# Mutational analysis of a nanobody against an XRE family transcriptional regulator

Target, an XRE family transcriptional regulator from Cyanophyceae (possibly a single domain): MNANDLKQDAPEITLESLIETSGKTQRELGIALGVTELTIRNWAKRRKIPRLDNAAALAAELGVSLKTLTRSLQIDVARVPDDTRYPSDD

Starting nanobody, numbered sequentially along the chain: DVQLVESGGGLVQPGGSLRLSCAYSGSIAPYFTMDWYRQAPGKERELVAGIFIDLLINADSTNYADSVKGRFTISRDSAKNTVYLQMNSLKPEDTAVYYCNAKFFRGRKLEEYWGQGTQVTVSS

Structure prediction before any mutation:
Amino acid sequence: MNANDLKQDAPEITLESLIETSGKTQRELGIALGVTELTIRNWAKRRKIPRLDNAAALAAELGVSLKTLTRSLQIDVARVPDDTRYPSDD
Amino acid sequence: DVQLVESGGGLVQPGGSLRLSCAYSGSIAPYFTMDWYRQAPGKERELVAGIFIDLLINADSTNYADSVKGRFTISRDSAKNTVYLQMNSLKPEDTAVYYCNAKFFRGRKLEEYWGQGTQVTVSS
Repeated sequence: MNANDLKQDAPEITLESLIETSGKTQRELGIALGVTELTIRNWAKRRKIPRLDNAAALAAELGVSLKTLTRSLQIDVARVPDDTRYPSDD
Repeated sequence: DVQLVESGGGLVQPGGSLRLSCAYSGSIAPYFTMDWYRQAPGKERELVAGIFIDLLINADSTNYADSVKGRFTISRDSAKNTVYLQMNSLKPEDTAVYYCNAKFFRGRKLEEYWGQGTQVTVSS
């Protein structure tokens, strides 16, 4: 049984779930981004949305693409083109 | 549940190459991490390389420990449910047991699974 067989049972991707999956603490993220742990918590609990510069820094720190991070903020990215095409492109 | 099986370890001379495989079976989520850790005798386990896989948008993101950047490459073959660690320019310092790790949500619970490990020995 693979992940696609259970797609409808999987939790929606969220910033909180990305943080947990990364194994990093909110304190560590706060230090790395130069923001308070409370700020990280507010983003993770969806009380506030990070500004774009902080979202990019979060993606880098969590080891995910910016597209995945944006999806974890509950923003529809289906129409966002990929940044890098596979080897046959240009 | 999920089972992880590592393979591809062995004895190799310095400067050589090995490719480790981590085959996963059982149910897994549409997004998950697959990480390689290593542990040398007398040392703590350390992260070597990881890949975050987002199947819903077909996006992968890789990360590497500084000590292996440029030498190791993590990749996946989803048709075979396998993640690879290509290890080039091996050094005696890379000698360790290498473990595959998976993290994903099942429902609201973050689950974590480990393989049993595969030995890599770099020695002349």

All structures and binding effects described here are predicted by computation, and none has been measured.

1. The nanobody mutations Y31F in CDR1 and G107L in CDR3 are together predicted to impair binding. The first removes a ring hydroxyl, and the second puts a hydrophobic side chain on a flexible glycine position. Neither the starting design nor this variant can be placed reliably on the target, so contacts offer no explanation. The starting design remains the parent.

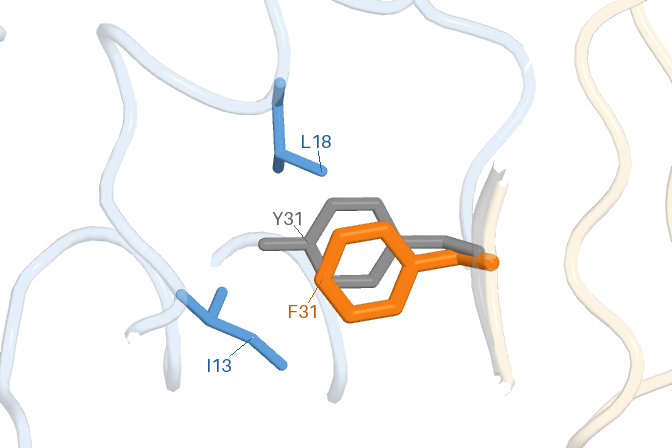
Y31F near target I13 and L18, with the old binder overlaid on the new pose, the old side chain in gray, the new one in orange and target residues in blue. Here and below, any dashes link polar atoms that lie close in one sampled model; the text counts only contacts that most of the models share.

2. With Y31H alone, the nanobody is predicted to bind worse. Histidine offers a smaller, more polar ring than tyrosine, but the binding mode remains uncertain and the loss cannot be traced to any contact. The parent is unchanged.

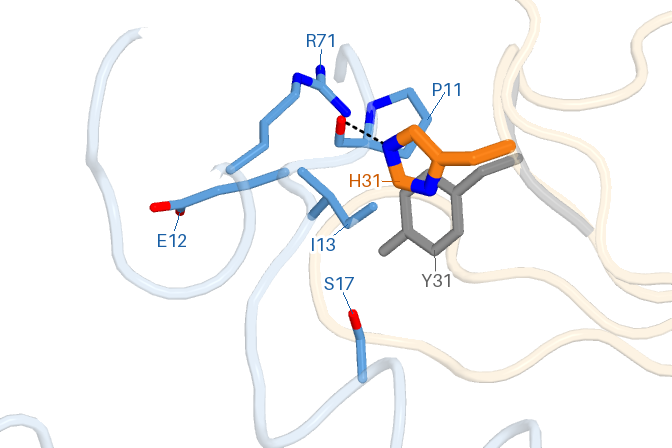
Y31H with target P11, E12, I13, S17 and R71.

3. Y31W, combined with K103R in CDR3, is predicted to improve binding. A credible pose now emerges, in which W31 lies against target P11, I13, S17, L18 and T21 and hydrogen bonds to the P11 backbone. R103 rests against target T21 and G23. The broad indole plausibly suits this largely nonpolar patch between loop and helix, although the two mutations cannot be credited separately. This variant becomes the parent.

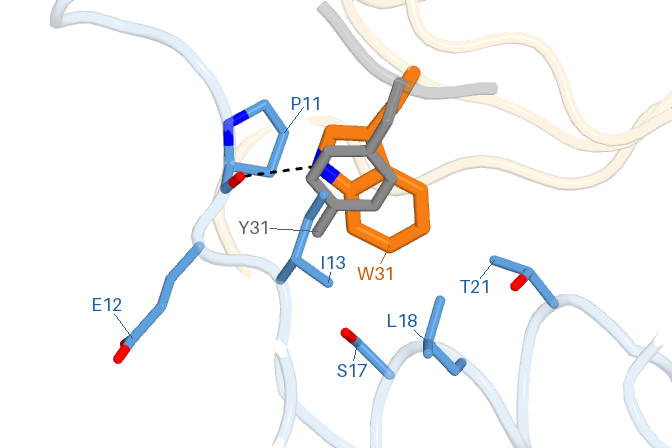
Y31W with target P11, E12, I13, S17, L18 and T21.

4. The CDR2 pair F52I and L56F is predicted to be severely damaging. In the parent, F52 sits against target L18, V64 and T68, while L56 touches target K7. The variant has no dependable pose. Isoleucine may cover the hydrophobic surface less well than a flat ring, but the added bulk at position 56 could also contribute. Both mutations are discarded.

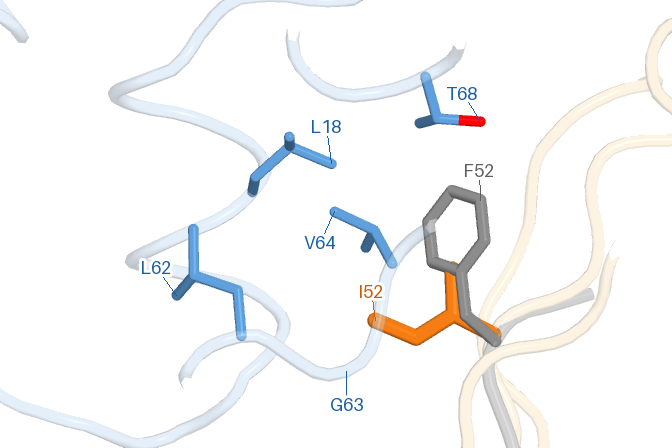
F52I with target L18, L62, G63, V64 and T68.

5. When W31R is paired with F52W, the modelled interaction gets much weaker. The parent's W31 and F52 both touch target L18, and no clear binding mode survives their replacement. Arginine would bring charge to the nonpolar patch around target I13, and tryptophan may be too large for the site beside target V64. Either could be responsible, and neither is kept.

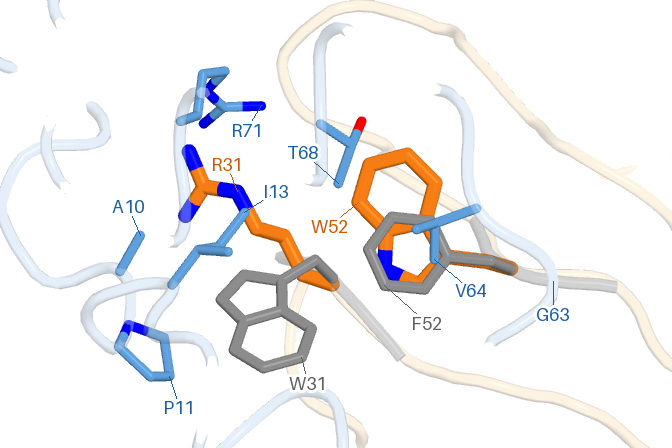
W31R and F52W overlaid on the earlier pose, with target A10, P11, I13, G63, V64, T68 and R71.

6. R103H on its own is predicted to impair binding sharply. The parent's arginine reaches target T21 and G23, where a helix gives way to a loop, whereas the variant cannot be positioned with confidence. A short, rigid imidazole probably cannot match that reach. R103 stays.

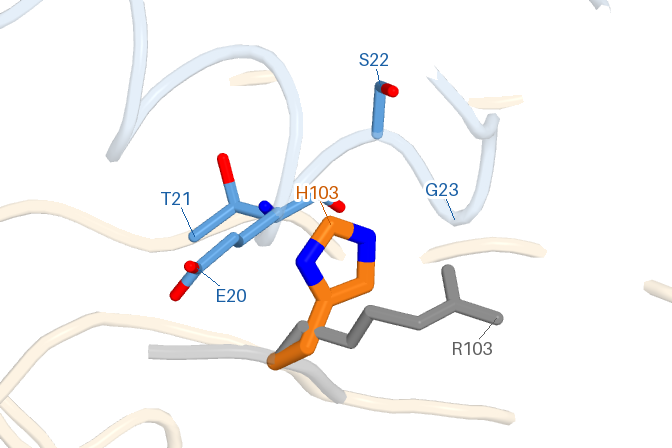
R103H overlaid on the earlier pose, with target E20, T21, S22 and G23.

7. A variant carrying W31Y and the CDR3 mutation F105H is predicted to bind worse. It restores the original tyrosine and replaces a phenyl ring that contacts target P11, S17, E20 and T21. The pose becomes uncertain again. A smaller ring at 31 and a more polar one at 105 may each weaken packing along the same target helix. The parent is retained.

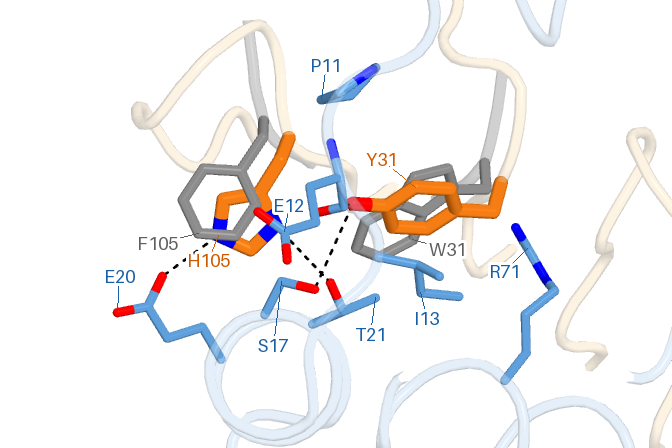
W31Y and F105H with target P11, E12, I13, S17, E20, T21 and R71.

8. Combining R103H with F105Y is predicted to be highly damaging. Both parent residues touch target T21, and the variant lacks a trustworthy pose. Because R103H alone already causes a large predicted loss, the result shows only that a hydroxyl on the ring at 105 does not rescue it. Neither mutation is carried forward.

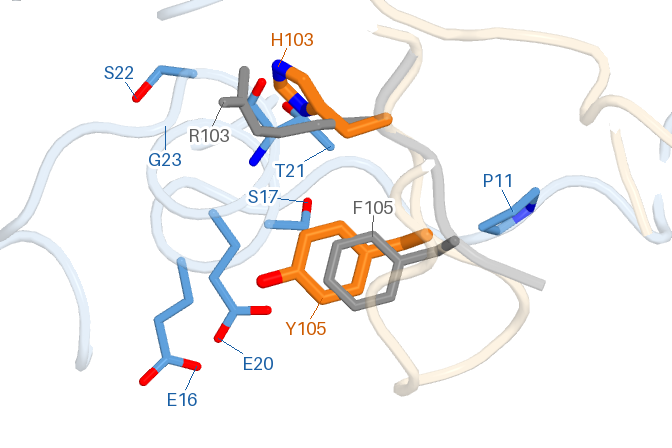
F105Y and R103H overlaid on the earlier pose, with target P11, E16, S17, E20, T21, S22 and G23.

9. L56V in CDR2 is predicted to be advantageous. Where leucine touches target K7, valine lies against target R71. Nanobody D54 gains a hydrogen bond to target T68, and I57 gains contact with target K67 and T68. In exchange, nanobody T33 and S61 lose hydrogen bonds to the backbone of target T21 and S65, respectively, and nanobody N63 leaves target G63. The shorter side chain may let CDR2 settle against the helix bearing target K67, T68 and R71. This variant is the new parent.

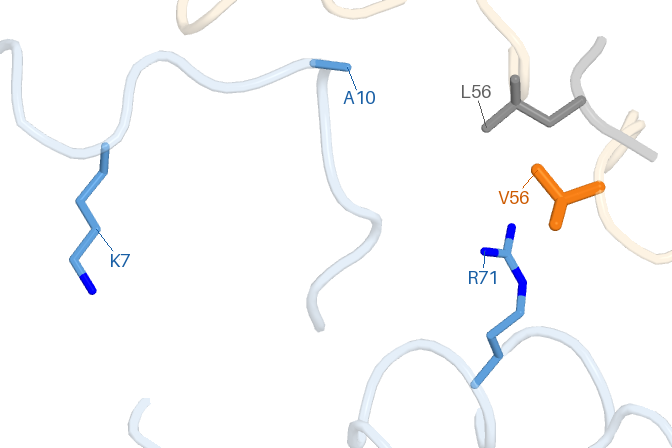
L56V with target K7, A10 and R71.

10. The modelled interaction becomes far weaker with R103Q and L110R, both in CDR3. In the parent, R103 hydrogen bonds to the backbone of target E20 and T21, and L110 leans on the same residues. No reliable pose remains. Glutamine has less reach than arginine and lacks its charge, while a charged residue at 110 may spoil a nonpolar contact, even with target E20 nearby. The effects are not separable, and both mutations are dropped.

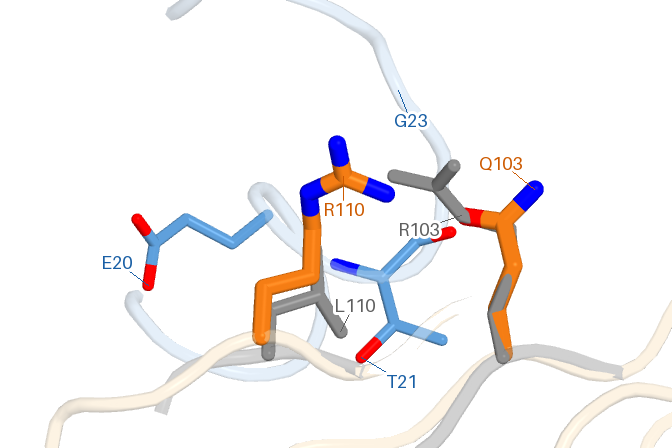
R103Q and L110R overlaid on the earlier pose, with target E20, T21 and G23.

11. I57V, which shortens a CDR2 side chain by one carbon, is predicted to improve binding. Valine keeps isoleucine's contact with target K67 but gives up the one with T68. Nanobody T33 also loses its packing against target T21, and R103 loses its hydrogen bond to the target E20 backbone. These losses do not explain the gain. The variant takes over as the parent.

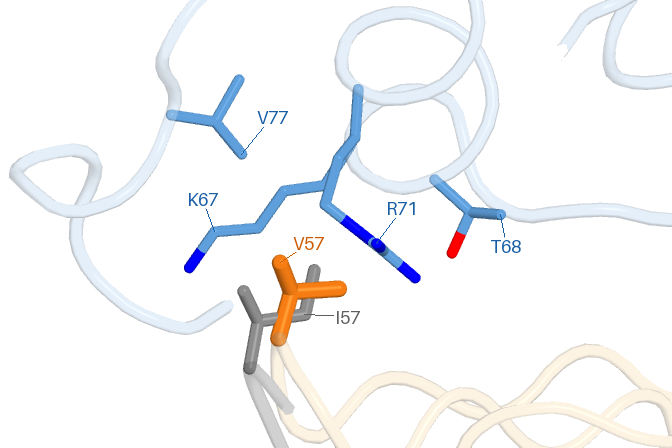
I57V with target K67, T68, R71 and V77.

12. With F52L alone, the nanobody is predicted to bind much worse. The phenyl ring's contacts with target L18, V64 and T68 give way to an ill-defined pose. Leucine is also hydrophobic, so this site appears to need the size and flat shape of phenylalanine. That reading fits the earlier variants containing isoleucine or tryptophan here, although each had a second mutation. F52 is retained.

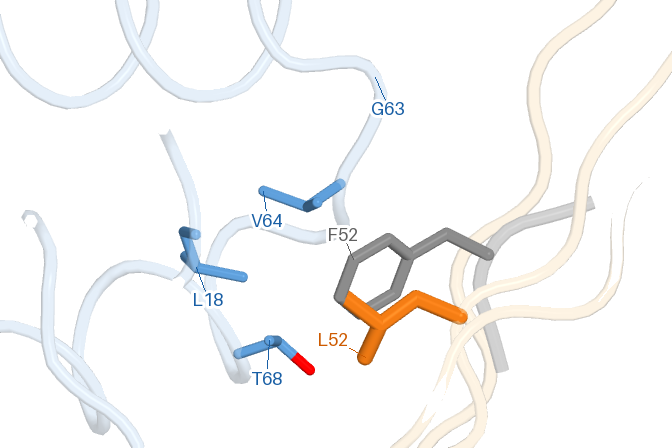
F52L with target L18, G63, V64 and T68.

13. V56D and L110Y together are predicted to impair binding severely. The parent's V56 contacts target R71, and L110 contacts target E20 and T21, but the variant has no convincing placement. Aspartate might in principle pair with R71, yet it removes a nonpolar contact and adds negative charge near nanobody D54. Tyrosine may also fit poorly at 110. The cause is unresolved, and the parent stands.

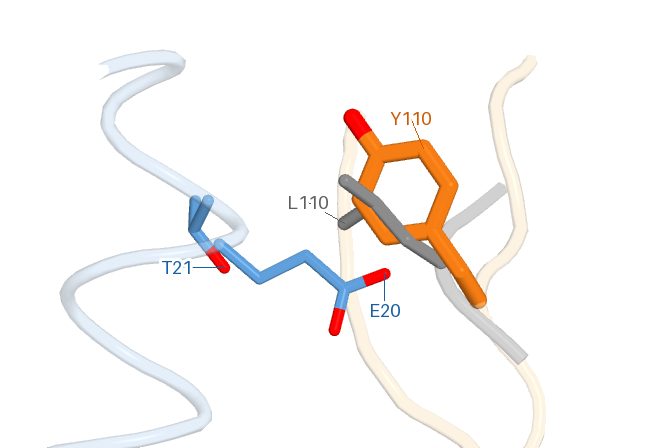
L110Y with target E20 and T21.

14. P30R in CDR1 is predicted to be damaging. Proline touches target L6 and A10, whereas arginine keeps only A10 and brings its positive charge close to target R71. The pose shifts, so that nanobody D54 loses its hydrogen bond and packing with target T68, and V56 leaves R71. Nanobody W31 regains its hydrogen bond to the target P11 backbone, and N63 and R103 pick up contacts with target G63 and T21, respectively. Charge repulsion and the loosening of CDR2 plausibly outweigh these gains. The mutation is not kept.

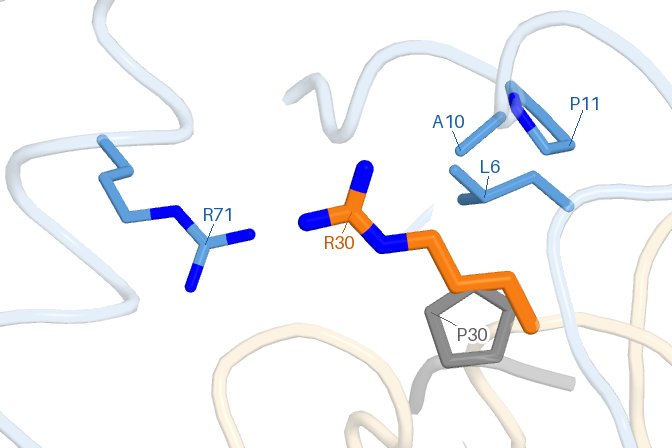
P30R with target L6, A10, P11 and R71.

15. D54Y in CDR2 makes the modelled interaction much weaker. The parent's aspartate forms a salt bridge with target R71 and both touches and hydrogen bonds to target T68. With tyrosine, the pose is no longer well defined. A bulky neutral ring cannot supply the charge pairing and probably disturbs the hydrogen bond as well. D54 stays.

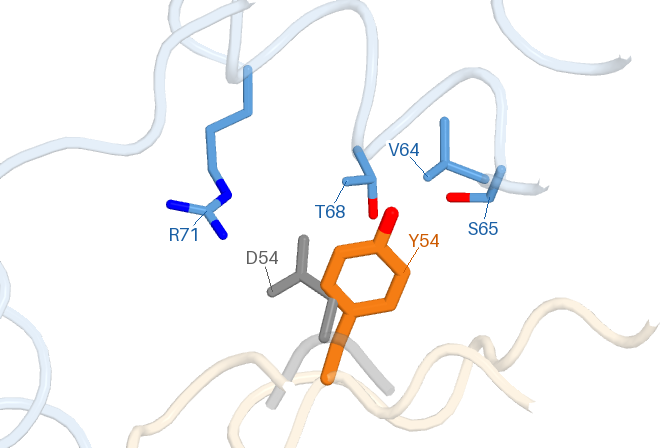
D54Y overlaid on the earlier pose, with target V64, S65, T68 and R71.

16. The variant with A59L in CDR2 and F105D in CDR3 is predicted to bind far worse. In the parent, A59 only grazes target S65 and T68, while F105 rests on target S17 and E20. The variant cannot be placed with any certainty. Aspartate removes the ring and would put negative charge beside E20, and leucine might crowd the interface at 59. Neither effect is isolated, and both mutations are discarded.

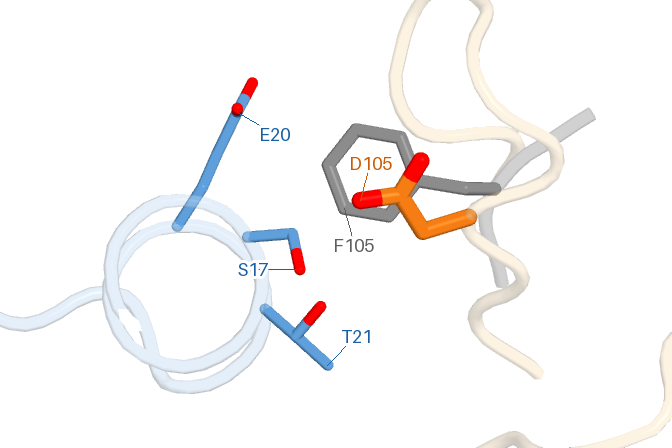
F105D overlaid on the earlier pose, with target S17, E20 and T21.

17. P30S and T33L, both in CDR1, are jointly predicted to be advantageous. Serine gives up proline's contacts with target L6 and A10 and only brushes target E12. Leucine turns threonine's marginal contact with target T21 into real packing, and nanobody R103 also gains contact with T21. Better coverage of T21 is a plausible cause, though serine may help by freeing the loop without adding charge. Both mutations pass into the new parent.

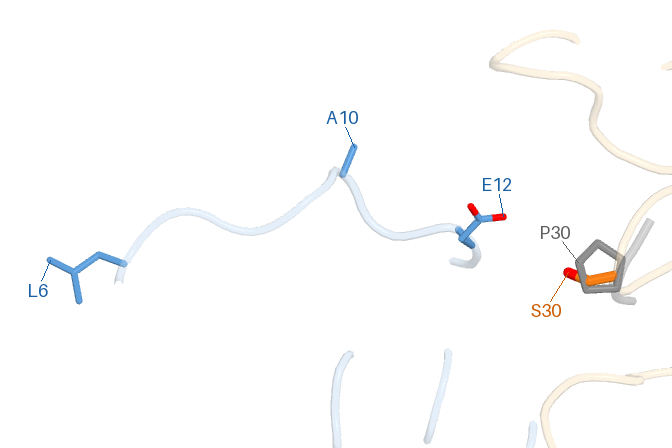
P30S with target L6, A10 and E12.

18. L110Q is predicted to be strongly damaging. Leucine lies against target E20 and T21, and its replacement by a polar side chain of similar size leaves no reliable pose. The contact therefore seems to depend on nonpolar surface, in keeping with the earlier double mutants carrying arginine or tyrosine here. L110 is retained.

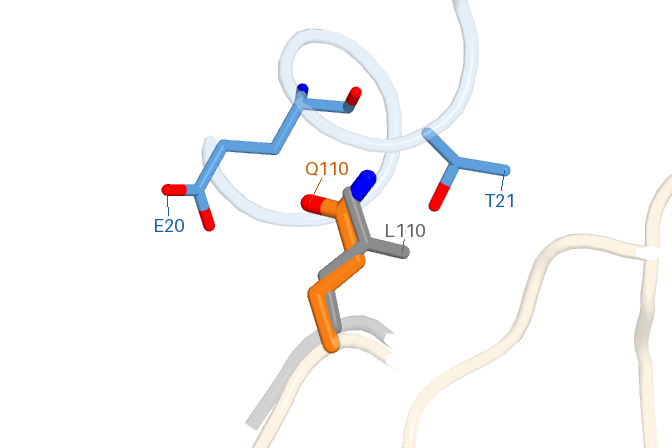
L110Q overlaid on the earlier pose, with target E20 and T21.

The best design overall is variant 17, which carries P30S, Y31W, T33L, L56V, I57V and K103R. It is predicted to bind far better than the starting nanobody, and its modelled interface is of moderate confidence.

Final nanobody: DVQLVESGGGLVQPGGSLRLSCAYSGSIASWFLMDWYRQAPGKERELVAGIFIDLVVNADSTNYADSVKGRFTISRDSAKNTVYLQMNSLKPEDTAVYYCNARFFRGRKLEEYWGQGTQVTVSS

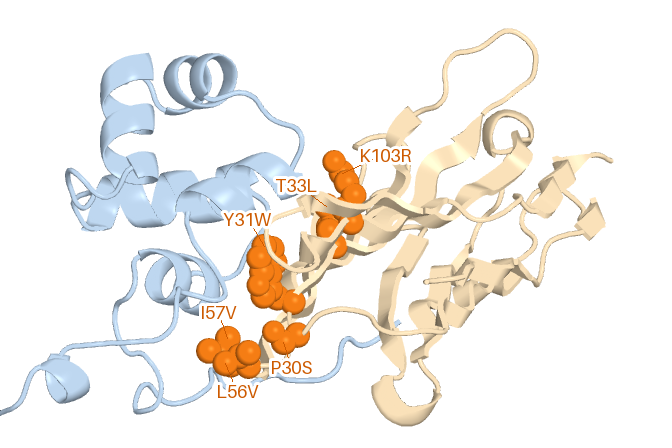
The final complex, with the target in pale blue, the nanobody in pale orange and side chains that differ from the start as orange spheres.

The predictions favor a binder that covers two helical segments of the target and their adjoining loops. At the first, they favor a large aromatic residue, nanobody W31, which lies across target I13, S17, L18 and T21 and hydrogen bonds to the E12 backbone in the final model. Nonpolar nanobody residues cover the rest of this segment, with L33 on target T21, L110 on E20 and T21, and F105 on S17 and E20. The long hydrogen bond donor R103 reaches the target T21 backbone. Single mutations support R103 and L110 directly, whereas the preferences for W31, L33 and F105 rest on paired changes.

Between the segments, the predictions favor phenylalanine at nanobody position 52, spanning target L18, V64 and T68. At the second segment, they favor a short acidic residue, D54, to engage target T68 and R71, with compact valines at 56 and 57 against target R71 and K67. Framework S61 adds a hydrogen bond to the target G63 backbone and touches V64.

The changes to avoid, on these predictions, are an aliphatic replacement for F52, a bulky neutral residue at 54, a shorter side chain at 103, a polar residue at 110, and positive charge at 30, where it approaches target R71.